# A nanobody at the strand edge and C-terminus of a DUF987 protein

The target is a DUF987 domain-containing protein from Gammaproteobacteria: MSRTLNIVTKAEATRILNATPGARRFPYCTGKYAWSGSAKDYLGRPVENAPDDVKAVYVERRQDQDGPYAKMMSITTW

The starting binder is a nanobody of 119 residues: QVQLVESGGGLVQAGGSLRLSCGASGTISSFSIMGWYRQASGKQRELVASIFSNGNTEYADSVKGRFTISRDNAKNTVYLQMNSLKPEDTAVYYCKALLVEDFGSSHYWGQGTQVTVSS

The site combines the target's stretch from Arg24 to Gly31, a loop carrying Asp53, and Trp78, the last residue shown. The binder's CDR3 runs along target residues 26 to 31, while side chains from all three CDRs and the framework gather around Trp78. Numbering is sequential along each chain and follows no antibody scheme.

All structures and binding outcomes here are computer predictions, with nothing measured. Each trial alters the parent, meaning the best design so far, and is compared with it.

## Charged pairs at Arg24 and Asp53

Trial 1 makes Glu58Met in CDR2, where the glutamate forms a salt bridge with the target's Arg24. The variant is predicted to bind worse. It has no reliable pose to inspect, but methionine is neutral, so losing the charge pair is a likely cause.

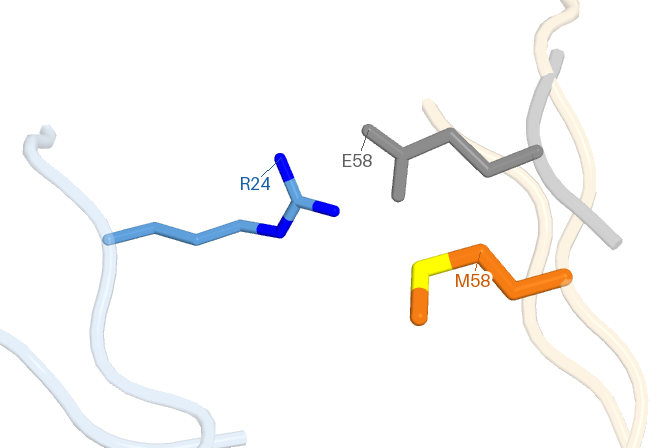
Glu58Met beside target Arg24, with the old side chain gray, the new one orange and target residues blue. Here and below, any dashes link polar atoms that lie close in one sampled model; only those that persist from model to model count as bonds in the text.

Lys96Val, in trial 2, replaces a CDR3 lysine that pairs with the target's Asp53 and lies against Trp78. This design is a poorer predicted binder, and its placement is uncertain. Valine lacks both the charge and the reach of lysine, and either could matter.

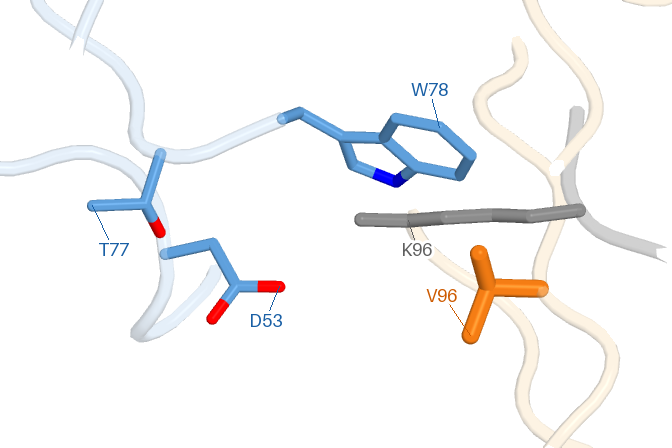
Lys96Val with target Asp53, Thr77 and Trp78.

## Around Trp78

In CDR2, Ser50 hydrogen-bonds to the target's Trp78. Trial 3 tests Ser50Trp, which underperforms in silico. No dependable complex emerges. The replacement removes the hydroxyl and probably crowds the target's own indole ring.

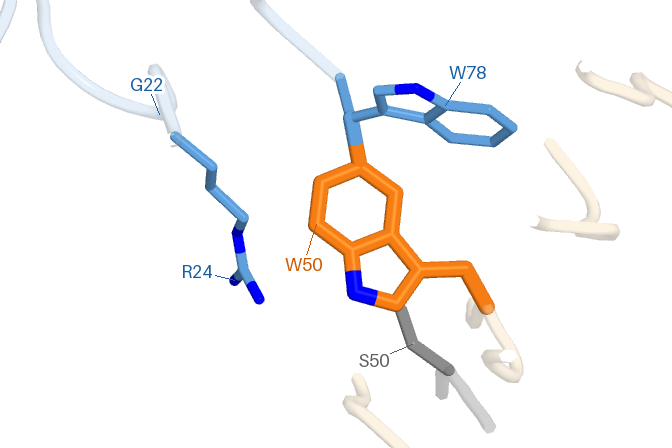
Ser50Trp with target Gly22, Arg24 and Trp78.

Trial 4, Gly35Phe, changes a CDR1 residue that only grazes Trp78. The result is expected to be a weaker binder. Its pose is unresolved, but a plausible reading is that glycine leaves room for the tryptophan and a phenyl ring takes that room away.

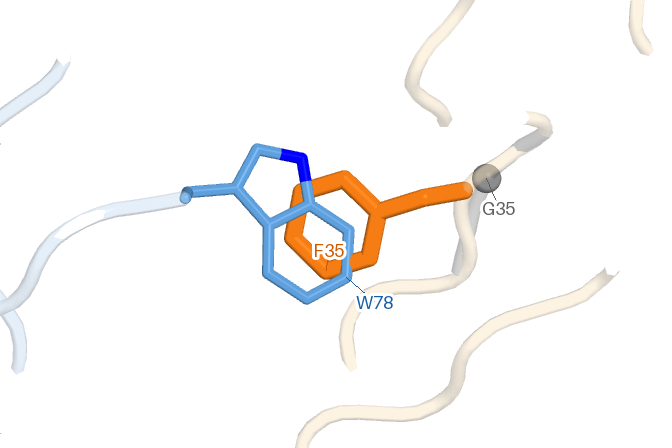
Gly35Phe laid onto the parent's pose, beside target Trp78.

## CDR3 and the neighboring CDR1

Trial 5 combines Lys96Asn/Asp102Val. Lys96 contacts the target's Asp53 and Trp78, while Asp102 hydrogen-bonds to Thr30 through side chain and backbone, and to Gly31 through backbone. The pair is predicted to bind worse, with no trustworthy pose. A second loss without Lys96 fits a role for that lysine, although the two replacements cannot be separated.

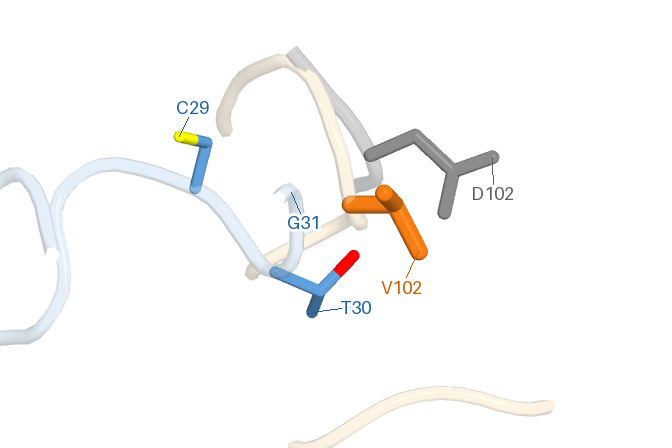
Asp102Val laid onto the parent's pose, with target Cys29, Thr30 and Gly31.

The binder's Ile33 rests against both Phe26 and Trp78 of the target. Ile33Met, in trial 6, gives a poorer predicted binder that cannot be placed with confidence. Methionine is also hydrophobic, so the compact, branched shape of isoleucine may be what suits these rings.

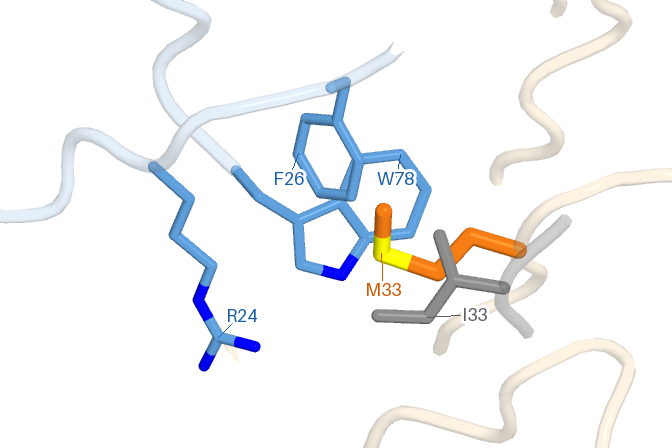
Ile33Met with target Arg24, Phe26 and Trp78.

Trial 7 makes Glu101Ser, at a CDR3 position whose hydrogen bonds to the target's Thr30 come from its backbone. The variant outperforms the parent in silico and takes its place. Ser101 keeps the backbone pairing with Thr30, while bonds from binder Tyr37 to Trp78 and from Asp102 to Gly31 drop out. The contacts do not explain the gain, though they suggest the glutamate side chain is dispensable.

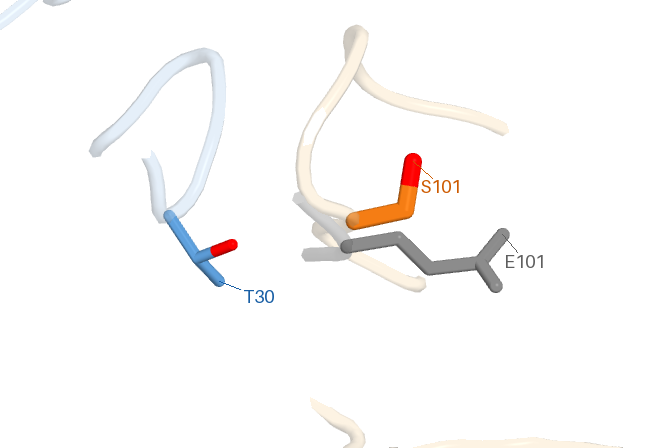
Glu101Ser beside target Thr30.

Trial 8 pairs Ile33Leu/Gly104Ser. Ile33 lies on the target's Phe26 and Trp78, and Gly104 just brushes Tyr28 and Cys29. This combination is expected to be a weaker binder. Leu33 still meets both rings and Ser104 leans on Tyr28, but binder Val100 loses contact with Pro27. CDR3 may have shifted, and either replacement could be responsible.

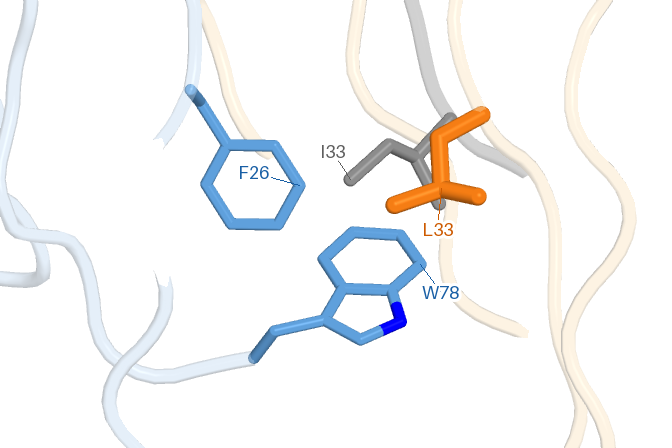
Ile33Leu with target Phe26 and Trp78.

## The Trp78 and Tyr28 sides of the site

Ser50Gly, in trial 9, removes the side chain that hydrogen-bonds to the target's Trp78. The design is predicted to bind far worse and yields no credible pose. Since both a larger and a smaller residue lose here, the small hydroxyl-bearing side chain itself appears to matter.

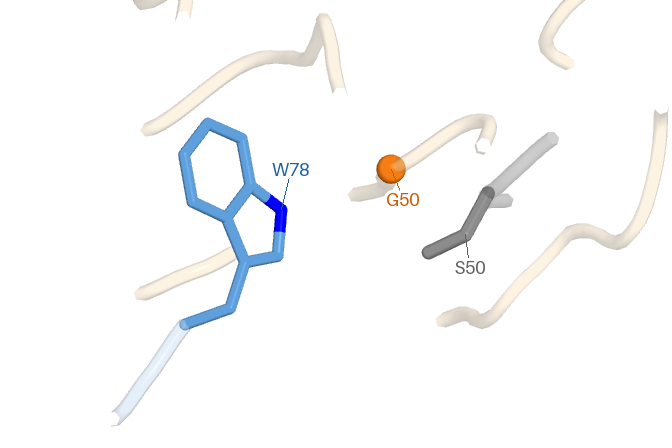
Ser50Gly beside target Trp78.

The binder's Ser105 lies against the target's Tyr28 and bonds to its backbone through both main chain and hydroxyl. With Ser105Met in trial 10, predicted binding is about the same, and the parent is kept. Methionine preserves the main-chain bond and touches Phe26, Tyr28 and Thr76. The added packing may simply offset the lost hydroxyl bond.

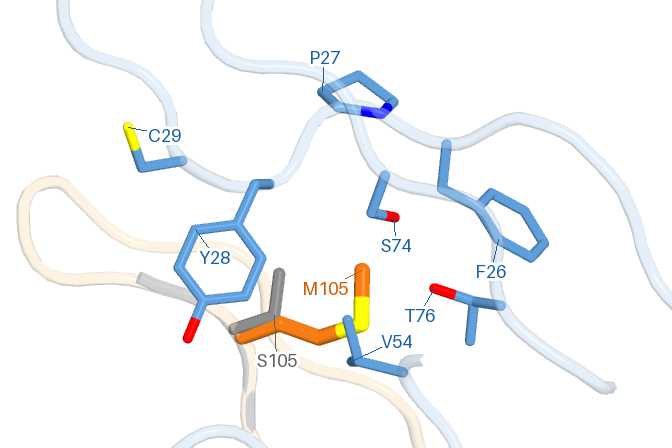
Ser105Met among target residues including Phe26, Tyr28 and Thr76.

Trial 11 tests Gly104Met, where the glycine makes only glancing contact with the target's Tyr28 and Cys29. It underperforms in silico. Without a reliable pose the cause is unclear, but hydrophobic length alone does not seem to help here.

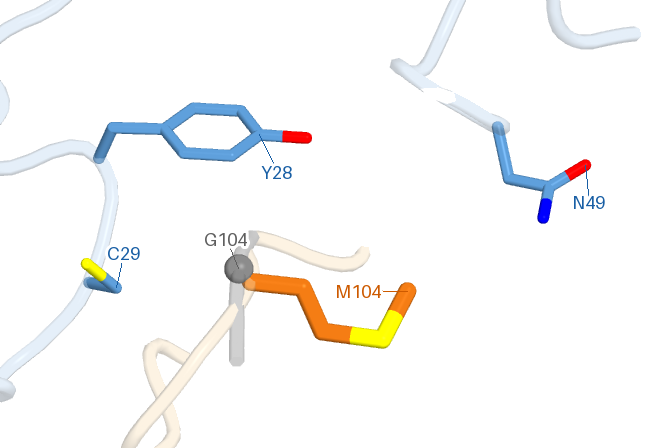
Gly104Met with target Tyr28, Cys29 and Asn49.

## The flanks at Arg24 and Asp53

Phe52 in CDR2 sits at the edge of contact with the target's Arg24. Trial 12, Phe52Glu, is a poorer predicted binder. Glu52 does form a salt bridge with Arg24, and binder Tyr37 regains its bond to Trp78, but Ser50 now touches Trp78 without hydrogen-bonding to it. Losing that bond or the aromatic ring may outweigh a second acid for an arginine that Glu58 already serves.

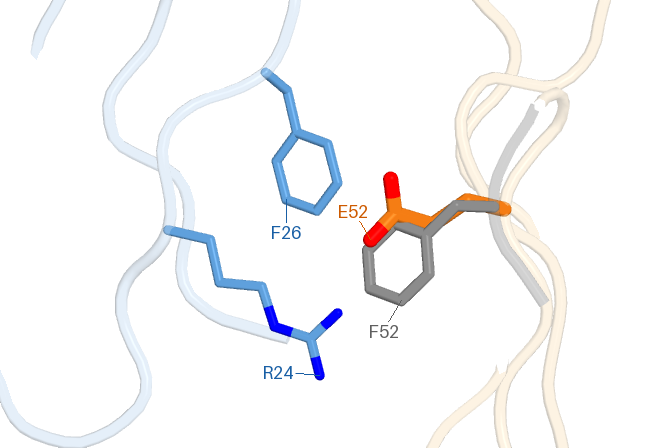
Phe52Glu with target Arg24 and Phe26.

In trial 13, His107Gln alters a CDR3 residue that lies against the target's Asp53 and hydrogen-bonds to it. The variant is predicted to bind better and becomes the parent. Gln107 keeps both interactions and adds a bond to the backbone of Thr77, although binder Ser105 loses its hydroxyl bond to Tyr28. A flexible amide, able to donate and accept, probably links the two target segments more easily than a ring does.

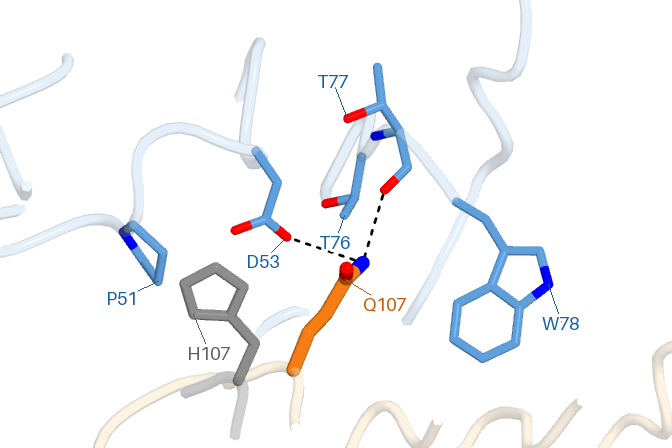
His107Gln with target Pro51, Asp53, Thr76, Thr77 and Trp78.

## The aromatic faces of the target

Trial 14 joins Ile33Leu/Gly35Ala in CDR1, where Ile33 contacts the target's Phe26 and Trp78 and Gly35 skims Trp78. The design is expected to be a far weaker binder, and no convincing complex is found. Leu33 allowed a pose in trial 8, which casts suspicion on the added methyl at position 35. The parent and accompanying replacement differ, however, so the blame remains uncertain.

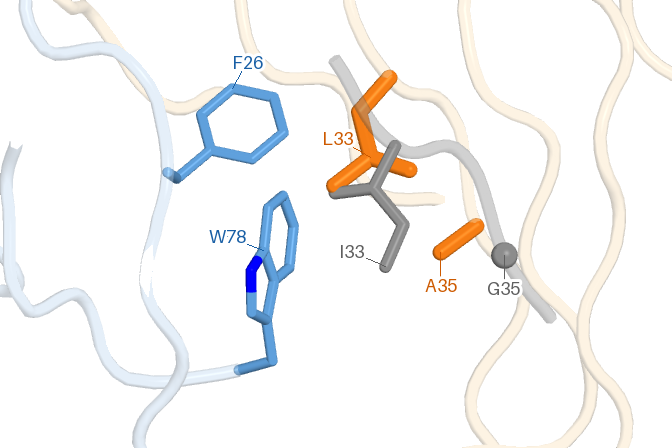
Ile33Leu/Gly35Ala with target Phe26 and Trp78.

Trial 15 makes Phe52Tyr/Gly104Arg. In the current parent, Phe52 rests on the target's Arg24, and Gly104 scarcely reaches Tyr28 and Cys29. The pair outperforms in silico and is carried forward. Tyr52 hydrogen-bonds to Arg24 and packs against Phe26, while Arg104 lies along Tyr28 and Pro51 and bonds to the backbone of Asn49. Elsewhere in the binder, Gln107 gains contact with Trp78 and Asp102 loses its side-chain bond to Thr30. Both new residues combine packing with a polar tip, which Glu52 and Met104 did not show, but neither can be credited alone.

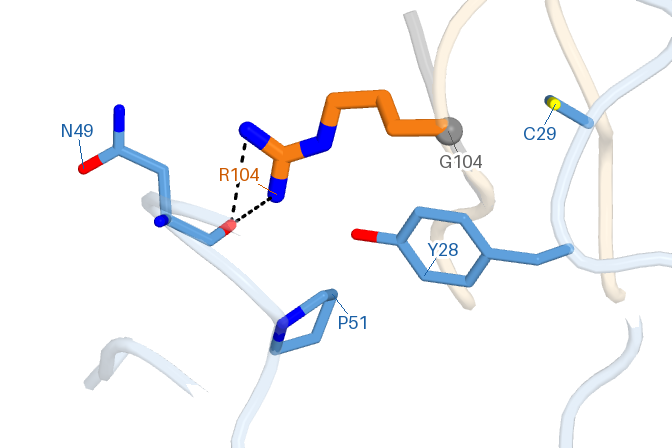
Gly104Arg with target Tyr28, Cys29, Asn49 and Pro51.

Ala97Thr, in trial 16, changes a CDR3 residue only marginally in touch with the target's Trp78. Predicted binding is essentially unchanged, so the parent stays. Thr97 is just as peripheral, and binder Ser105 loses its packing on Tyr28. This side chain probably contributes little to the interface.

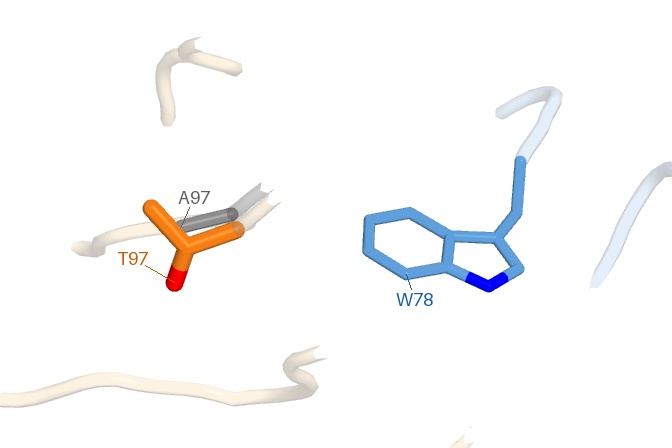
Ala97Thr beside target Trp78.

## What this target wants from a binder

The best design comes from trial 15 and carries Phe52Tyr/Glu101Ser/Gly104Arg/His107Gln. It has a confidently modelled interface and is predicted to bind far better than the starting nanobody.

Its sequence is: QVQLVESGGGLVQAGGSLRLSCGASGTISSFSIMGWYRQASGKQRELVASIYSNGNTEYADSVKGRFTISRDNAKNTVYLQMNSLKPEDTAVYYCKALLVSDFRSSQYWGQGTQVTVSS

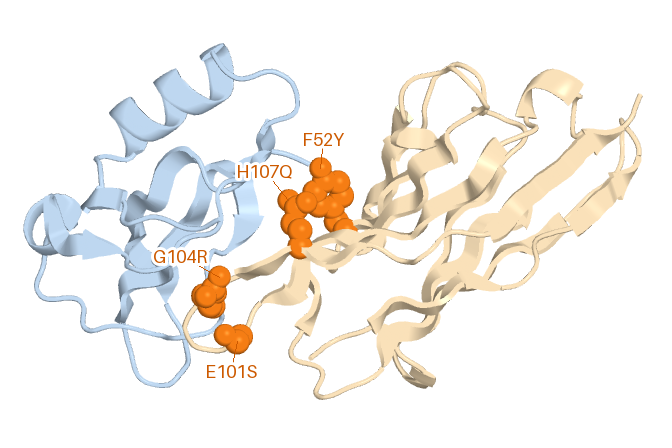
The whole final complex, with the target pale blue, the binder pale orange and side chains that differ from the start as orange spheres.

The predictions favor a close fit around the target's Trp78. Binder Ile33 and Leu98 pack against it and Phe26, Tyr37 and Ser50 supply hydrogen bonds, and Leu47, Lys96 and Gln107 add contact. Branched isoleucine at 33, glycine at 35 and the small hydroxyl at 50 are worth keeping, since every variant that changes them fares worse. Lysine is also preferred at 96, although its salt bridge to Asp53 is absent from the final model, so its packing may matter as much as its charge.

Along target Tyr28 to Gly31, the models favor backbone pairing from binder residues 101, 102 and 105. Serine does better than glutamate at 101, and 105 accepts serine or methionine.

At the flanks, the predictions favor polar groups that reach a specific partner: Glu58 for the target's Arg24, Gln107 for Asp53 and Thr77, and, tested only together, Tyr52 for Arg24 and Arg104 for Asn49. They argue against crowding Trp78, stripping the hydroxyl from 50, putting an acid in place of the ring at 52, or substituting a purely hydrophobic side chain at 58, 96 or 104.